Scientist: The target is ribosomal-protein-alanine acetyltransferase from Bifidobacteriaceae, possibly just one domain of it: MSDSIQKASDSAQNESNGKAEALRRGGQAALPDSLVVRPLEESDLDAIAGLESDLFAEGAWSRDLVEEEVHSPTRTYLVVSDMADPSHPLAYGGFWFDGDDAELMTIGVDRAWQGRGIGKTLLRTLMDRARILKARRMLLEVRVDNDPALVLYRGLGFSILGIRKRYYQPGNVDAYTMSVDLGVRPGRKPAGFSLPVQPSADM

The starting design is a 78-residue minibinder: SKEELKEKAKKLLEKIEKEQEKAKDQEEKDEIVEEYDEELDEIFQEINKQISSNEGGNDKELLELEFIISKLRRRNFP

A model of the two together, with the target as the first chain:
Amino acid sequence: MSDSIQKASDSAQNESNGKAEALRRGGQAALPDSLVVRPLEESDLDAIAGLESDLFAEGAWSRDLVEEEVHSPTRTYLVVSDMADPSHPLAYGGFWFDGDDAELMTIGVDRAWQGRGIGKTLLRTLMDRARILKARRMLLEVRVDNDPALVLYRGLGFSILGIRKRYYQPGNVDAYTMSVDLGVRPGRKPAGFSLPVQPSADM
Amino acid sequence: SKEELKEKAKKLLEKIEKEQEKAKDQEEKDEIVEEYDEELDEIFQEINKQISSNEGGNDKELLELEFIISKLRRRNFP
Repeated sequence: MSDSIQKASDSAQNESNGKAEALRRGGQAALPDSLVVRPLEESDLDAIAGLESDLFAEGAWSRDLVEEEVHSPTRTYLVVSDMADPSHPLAYGGFWFDGDDAELMTIGVDRAWQGRGIGKTLLRTLMDRARILKARRMLLEVRVDNDPALVLYRGLGFSILGIRKRYYQPGNVDAYTMSVDLGVRPGRKPAGFSLPVQPSADM
Repeated sequence: SKEELKEKAKKLLEKIEKEQEKAKDQEEKDEIVEEYDEELDEIFQEINKQISSNEGGNDKELLELEFIISKLRRRNFP
């Protein structure tokens, strides 16, 4: 039931696989200043399908499924692009939104650029876009054995809601369902905002 | 109509779920979904047309059906 979440988990695992932990934000020249997060455009589709194939191989969405996904009316898709080389997006991701909740469908980062915080920046931006749409929370599913992705998601405020048993194949790997409330950003407060929050995650 | 489409989608999903309950493992569950690939695609496209209309875009049940069907169609191996 969450193929897109598995892809997001796998890409986040690759991103967190030691490189992002080893890099100092802002103090390393690992990321060009020209990187921008922007809406996915028609001209990106071939490049994104190429990244999809490279990152997920047998499990990759076909070019047609990628196009269908990004054109679905409930979707918001963003890419990370280098303004100096805009024809080669470095990352992509998107969510489904039903007027109340957002569900992260996929997130992928070019292998050559993993471990540098690009996935974290992209996911944070997706969460901000969901807040603009008035989403109450963002949900995702992730393999229980994807420790780097779990570290990433917890660092952005996601917490575990439950488990889907034997969800991923091969190996019958369980998935955590995780969520984050989007009304209050982790580690950040709007000016004048001080409401005590009764989090639904205690359920 | 929108209501007929929702009923058709729910009946298809129930049929798939019942067959999957008999499956031995996830591989068989995925094979069952593949048997319904054309039906799922047709319903998915019709649902998206309805969602793009003013009336369909507010229908929470239709949005949830679209989500469920899209997840079934997009399962990854490994």

Colleague: Every structure and outcome here is a computed prediction, with no measurement behind it.

Scientist: The first variant is K60G+N76I. Binder Lys60, on helix 3, forms salt bridges with target Asp98 and Asp100, while loop residue Asn76 only grazes the target. Will the target be bound less tightly?

Colleague: Yes, far less tightly, the prediction says, so the start remains the running best. No reliable pose emerges. Glycine gives up the positive charge and may loosen the helix, but either replacement could be responsible.

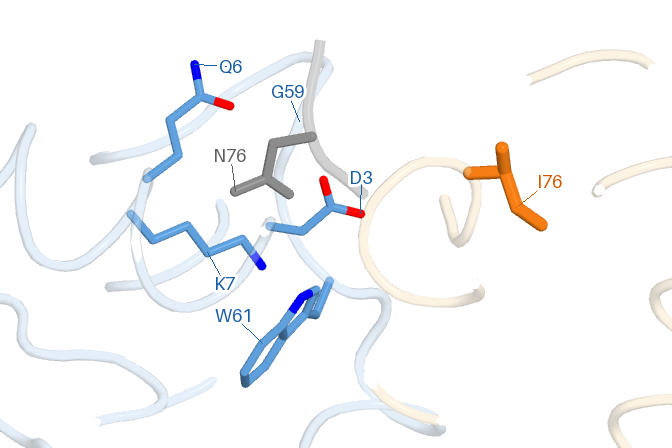
N76I is laid onto the earlier pose, with the old side chain gray, the new one orange and target residues, including Asp3, Gly59 and Trp61, blue. Only one of the repeated predictions is pictured each time, with dashes for its possible hydrogen bonds; only those that persist from model to model count as bonds in the text.

Scientist: Binder Phe67, on helix 3, rests against target Trp96, Glu103 and Met105. Any binding penalty from F67V?

Colleague: Yes, a predicted penalty, so Phe67 stays. Valine still meets Trp96 and Met105 but misses Glu103. The binder shifts, separating its Ile51 from target Thr74 and its Lys60 from target Asp98. A short, beta-branched side chain probably fills this patch poorly.

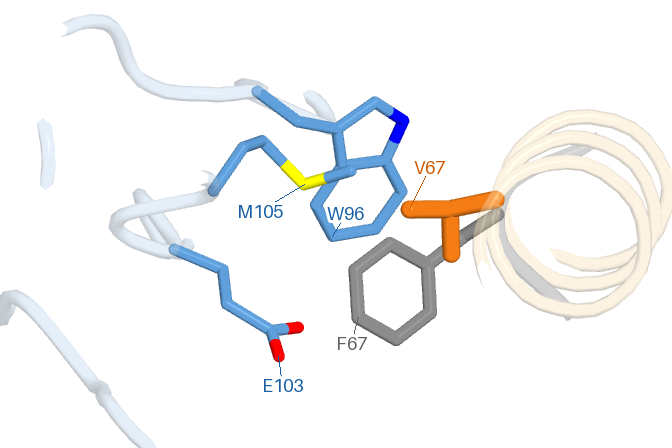
F67V is shown with target Trp96, Glu103 and Met105.

Scientist: The binder's Arg75, in the loop after helix 3, brushes target Asp3 and Tyr167. Can you tell me whether binding gets worse or better with R75N?

Colleague: Worse, most likely, going by the prediction, and it is dropped. Asparagine keeps only a faint touch on Asp3. Such marginal contacts don't explain the loss.

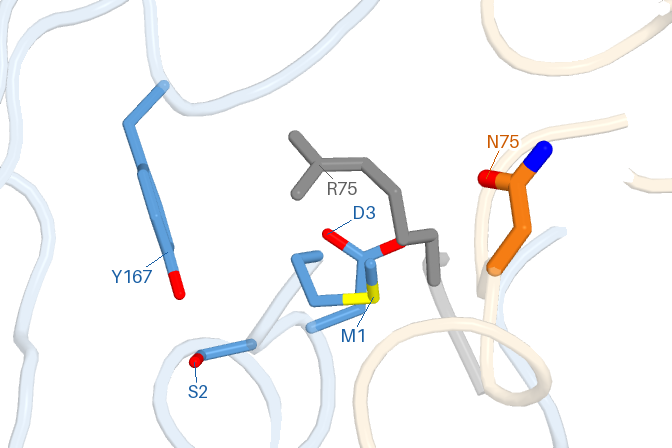
R75N is shown near target Met1, Ser2, Asp3 and Tyr167.

Scientist: Is R75L, replacing that same lightly engaged arginine, a gain-of-affinity substitution?

Colleague: No, predicted affinity is about unchanged, and the running best stands. Leucine makes no lasting target contact, which suggests that the arginine's charge contributes little here.

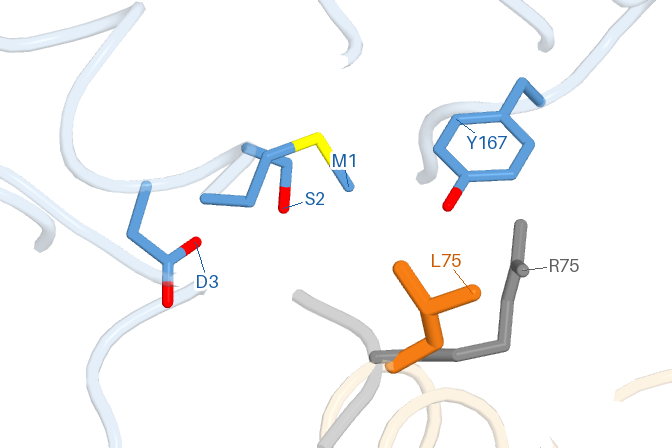
R75L is shown near target Met1, Ser2, Asp3 and Tyr167.

Scientist: On binder helix 3, Glu66 forms a salt bridge with target Arg75 and a hydrogen bond with target Trp96, while Lys71 lies against target Met1 and Ser2. Tighter or looser binding after E66R+K71R?

Colleague: Looser, as modelled, so neither is kept. The binder sits differently, with Arg66 pairing with target Asp98, Asp100 and Asp101. Binder Arg71 meets target Ile5 and Glu103 but nears the target's positive Arg164. Reversing the charge beside target Arg75 may drive the move, though the replacements aren't separated. New salt bridges need not make a better interface.

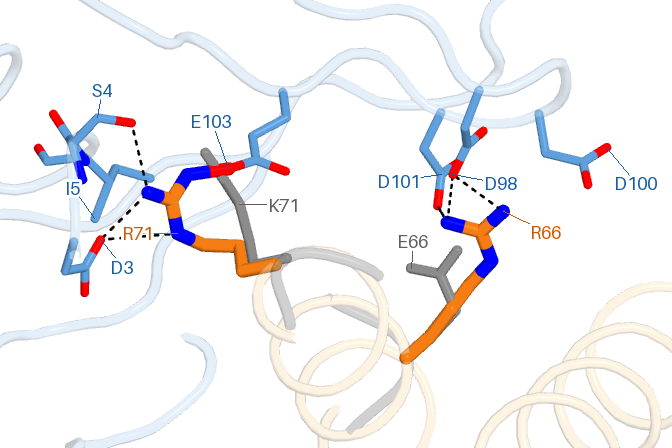
E66R+K71R is shown with the old binder laid onto the new pose, near target Ile5, Asp98, Asp100, Asp101 and Glu103.

Scientist: At the binder's tail, Phe77 skims target Glu58 and Gly59, and Pro78 skims target Gln6, Glu58, Gln169 and Pro170. Will the target be bound less tightly after F77R+P78L?

Colleague: No, more tightly in the prediction, and this becomes the running best. Arg77 settles against target Gly59 and Trp61, and Leu78 against target Gln6, Ala8 and Phe56. Turning glancing contacts into closer packing probably helps, with the credit belonging to the pair.

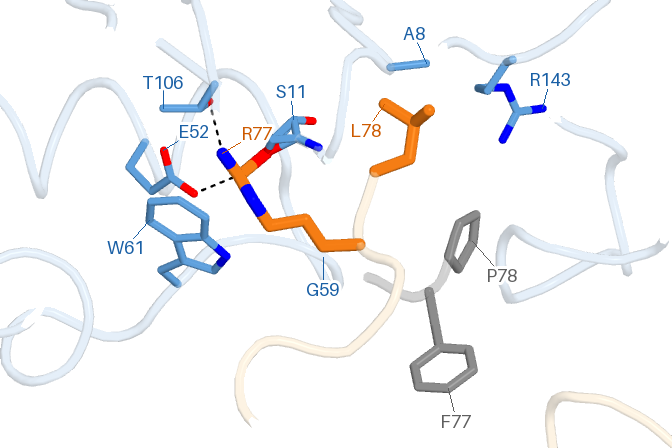
F77R+P78L is shown with the old binder laid onto the new pose, near target Ala8, Glu52, Gly59 and Trp61.

Scientist: Binder Arg74, on helix 3, lies against target Trp61 and forms salt bridges with target Glu68 and Glu69, close to the target's like-charged Arg75. Any binding penalty from R74V?

Colleague: Yes, a large computed penalty, so it is discarded. In a shifted pose, valine touches target Trp61 and Leu65, but the salt bridges are gone. This acidic patch seems to need a long, positive side chain.

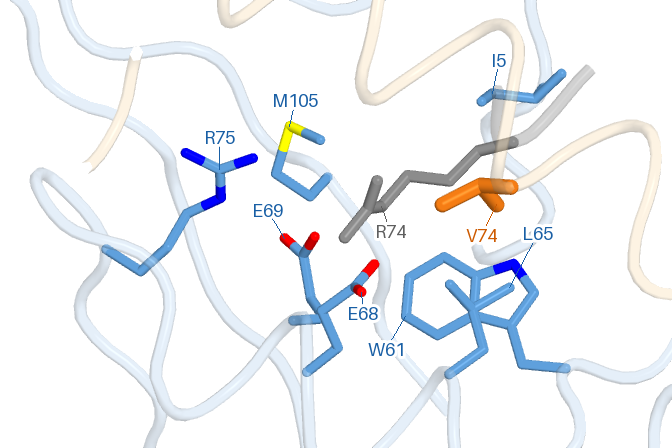
R74V is shown with target Trp61, Leu65, Glu68, Glu69 and Arg75.

Scientist: Is R74K, replacing the same arginine beside that tryptophan and those glutamates, a gain-of-affinity substitution?

Colleague: Yes, predicted affinity improves, and Lys74 joins the running best. The pose shifts, and lysine retains the salt bridges and Trp61 contact while adding target Leu65. Target Arg75 is still close. The slimmer side chain may simply fit better while supplying the same charge.

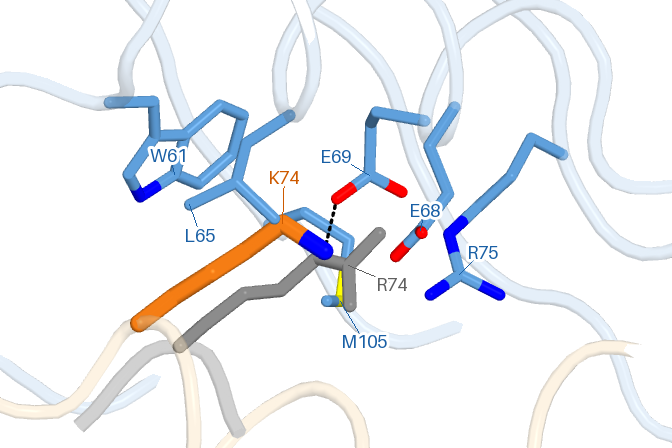
R74K is shown with target Trp61, Leu65, Glu68, Glu69 and Arg75.

Scientist: Binder Asn48, on helix 2, hydrogen-bonds to target Ser72 and touches target Pro73. Binder Arg77 now pairs with target Glu52, leans on target Phe56 and Trp61, and hydrogen-bonds to target Thr106. Does binding get worse or better with N48H+R77S?

Colleague: Most likely neither, by the prediction, so the running best holds. His48 sits against Ser72 and Pro73, Ser77 finds target Leu65, and binder Ile51 leaves target Thr74 as the pose shifts. Either the arginine's contacts matter less than they appear to, or the new ones compensate.

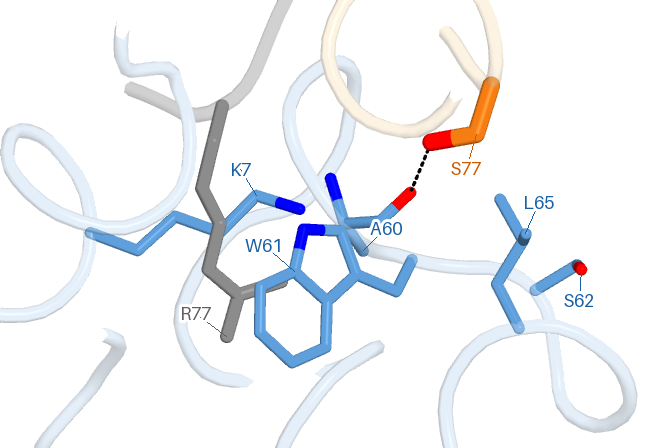
R77S is shown with the old binder laid onto the new pose, near target Trp61, Ser62 and Leu65.

Scientist: On binder helix 2, Asp41 sits near the target's similarly negative Glu68, and Asn48 still meets target Ser72 and Pro73. Tighter or looser after D41S+N48Q?

Colleague: Neither, really, as computed, and the pair isn't carried forward. Ser41 has no persistent target contact, and Gln48 keeps the asparagine's partners. Binder Ser70 gains a hydrogen bond to target Glu69, and binder Lys71 a salt bridge to target Glu103. The contacts don't explain why these additions bring no benefit.

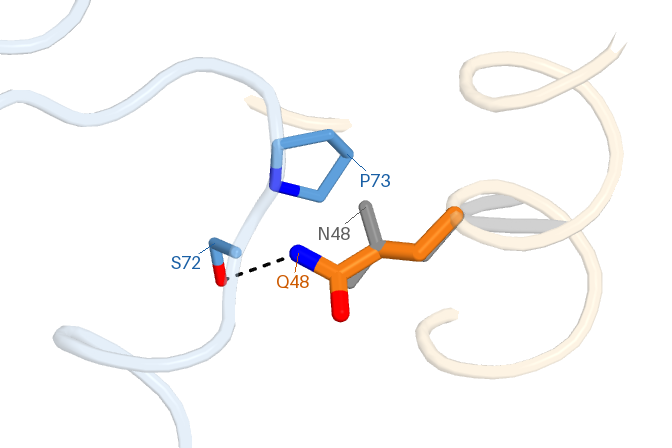
N48Q is shown with target Ser72 and Pro73.

Scientist: Binder Ser52, on helix 2, just reaches target Pro73. Binder Glu66 hydrogen-bonds to target Thr74 and Trp96 and pairs with target Arg75. Will the target be bound less tightly after S52V+E66P?

Colleague: Yes, predicted binding is far weaker, and both are dropped. There is no dependable pose to inspect. Proline lacks the backbone hydrogen a helix needs and plausibly distorts helix 3, although the valine may contribute.

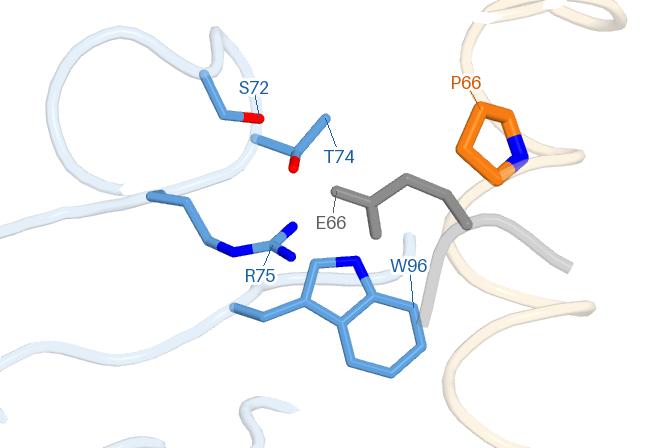
E66P is shown with target Ser72, Thr74, Arg75 and Trp96.

Scientist: Any binding penalty from E66D alone, replacing that glutamate beside target Thr74, Arg75 and Trp96?

Colleague: Yes, a large one is predicted, so Glu66 stays. Again the binder can't be placed with confidence. Aspartate holds the same charge closer to the backbone, where it may be poorly accommodated, but that is only an inference.

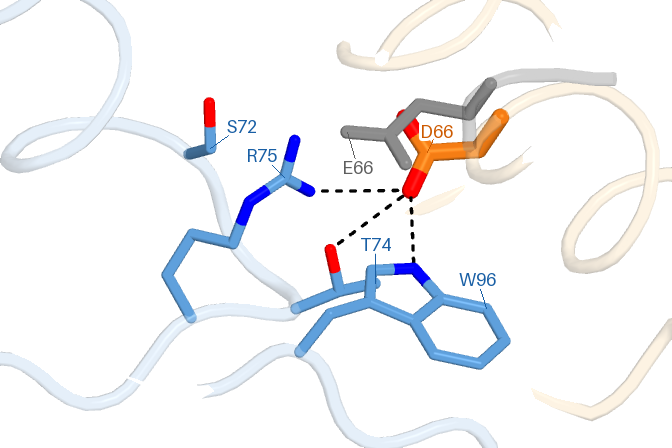
E66D is shown with target Ser72, Thr74, Arg75 and Trp96.

Scientist: Binder Asp41 still lies near target Glu68. Is D41K a gain-of-affinity substitution?

Colleague: Yes, computed affinity improves, making this the running best. Lys41 itself holds no steady contact, but the pose shifts and binder Lys71 gains a salt bridge to target Glu103. Binder Lys74 loses its bridge to target Glu68, and binder Arg77 leaves target Glu52 and Phe56. Since the variant with serine here brings no gain, adding positive charge near an acidic surface may matter more than just removing the repulsion.

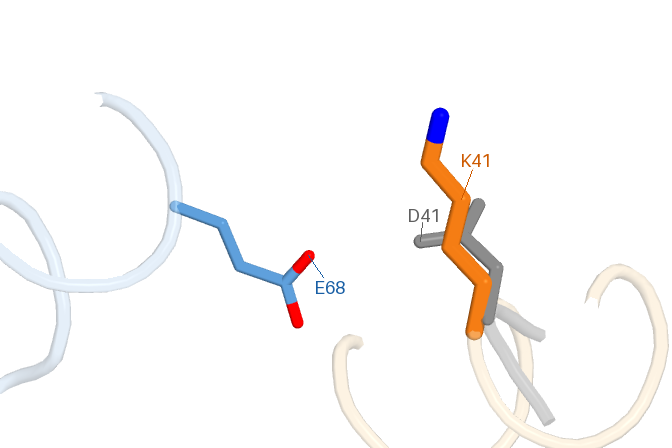
D41K is shown with target Glu68.

Scientist: Binder Asp37, on helix 2, has no regular target partner, while Glu66 still engages target Thr74, Arg75 and Trp96. Tighter or looser after D37E+E66N?

Colleague: Neither, really, in the prediction, so the running best is unchanged. Glu37 stays unengaged, and Asn66 hydrogen-bonds to target Arg75. Binder Leu63 takes over from Ile51 against target Thr74, and binder Lys71 loses its bridge to target Glu103. The salt bridge at position 66 thus looks dispensable here. Asparagine is about as short as aspartate, so length alone is unlikely to explain E66D, though the two variants also differ elsewhere.

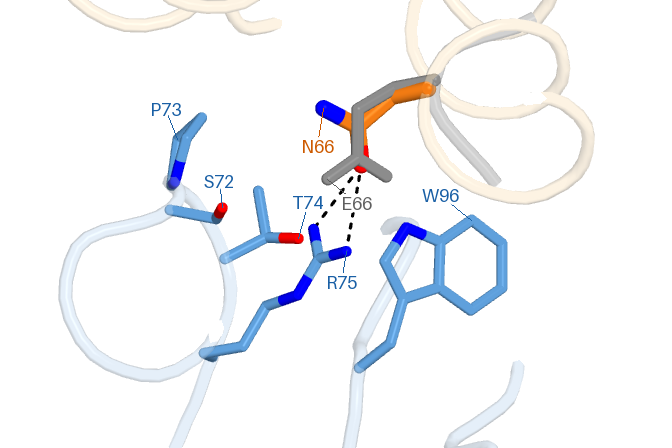
E66N is shown with target Thr74, Arg75 and Trp96.

Scientist: Binder Ser70, on helix 3, hydrogen-bonds to target Arg75, and the binder's Asn76 has no stable target contact. Will the target be bound less tightly after S70D+N76W?

Colleague: Yes, less tightly, as modelled, and neither is kept. Asp70 forms a salt bridge with that arginine but sits near target Glu68 and Glu69. Trp76 finds no partner, and binder Lys60 loses its bridge to target Asp98. Repulsion from the glutamates may outweigh the new pairing, though a cost from tryptophan can't be excluded.

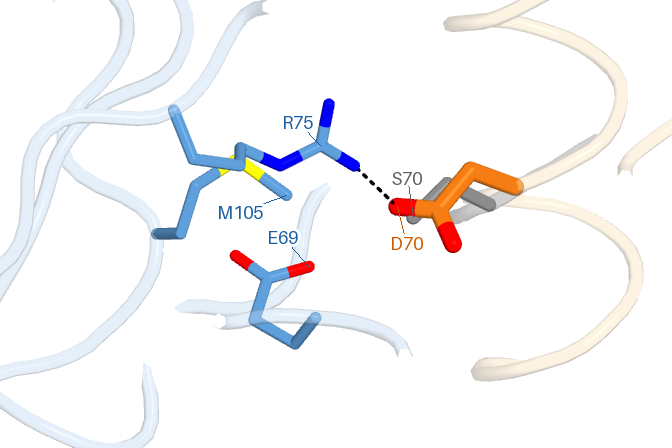
S70D is shown with target Glu69, Arg75 and Met105.

Scientist: Binder Asn54, in the loop before helix 3, makes no consistent target contact, and Phe67 rests on target Trp96, Glu103 and Met105. Any binding penalty from N54G+F67L?

Colleague: None is predicted, and no bonus either, so the running best stands. Gly54 remains unengaged, Leu67 keeps Trp96 and Met105, and binder Lys60 loses its bridge to target Asp98. Both leucine and valine miss Glu103, so valine's poorer result more likely reflects its smaller size or weaker preference for helices.

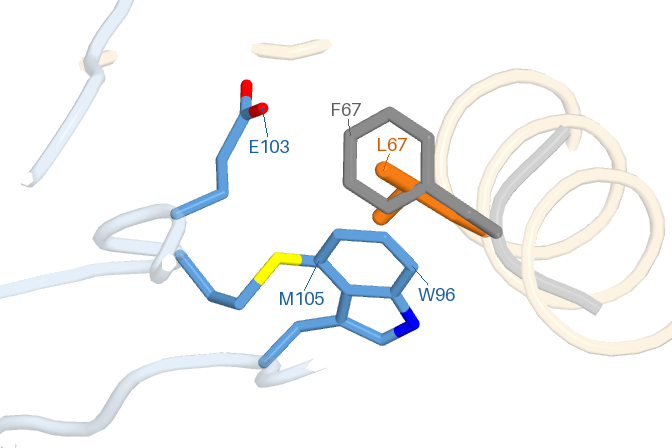
F67L is shown with target Trp96, Glu103 and Met105.

Scientist: Which design is best overall?

Colleague: The one carrying D41K+R74K+F77R+P78L, predicted to bind far better than the start, with a confidently modelled interface: SKEELKEKAKKLLEKIEKEQEKAKDQEEKDEIVEEYDEELKEIFQEINKQISSNEGGNDKELLELEFIISKLRKRNRL

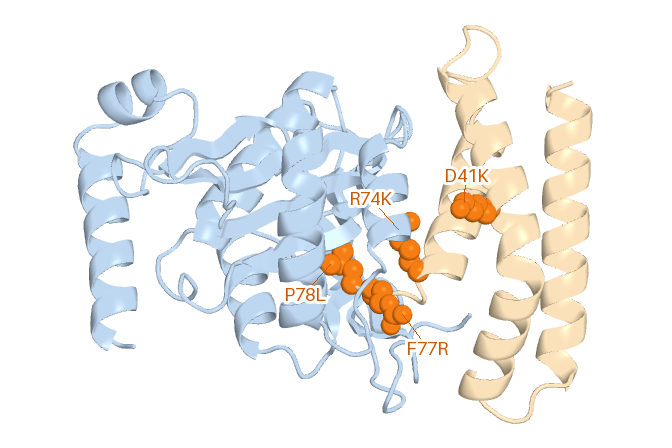
The final complex shows the target in pale blue and the binder in pale orange, with the side chains of D41K+R74K+F77R+P78L as orange spheres.

Scientist: What does this target want from a binder?

Colleague: The predictions favor a helix 3 that offers positive side chains to the target's acidic patches. Binder Lys60 pairs with target Asp98 and Asp100, Lys71 with target Glu103 and Glu141, Arg73 with target Glu68, and Lys74 with target Glu69. At 74, lysine does better than arginine. Binder position 67 suits a sizeable hydrophobic residue, phenylalanine or leucine, against target Trp96 and Met105. Target Arg75 is well served by glutamate or asparagine at 66 and serine at 70.

On binder helix 2, Phe44, Asn48 and Ile51 add packing along target Glu68, Pro73 and Thr74, and lysine is favored at 41. The tail's Arg77 and Leu78 are favored together, although their contacts vary with the pose.

The predictions argue against valine at binder positions 67 or 74, aspartate at 66 and asparagine at 75. With less certainty, because each comes paired with another replacement, they also disfavor glycine at 60, proline or arginine at 66, and aspartate at 70.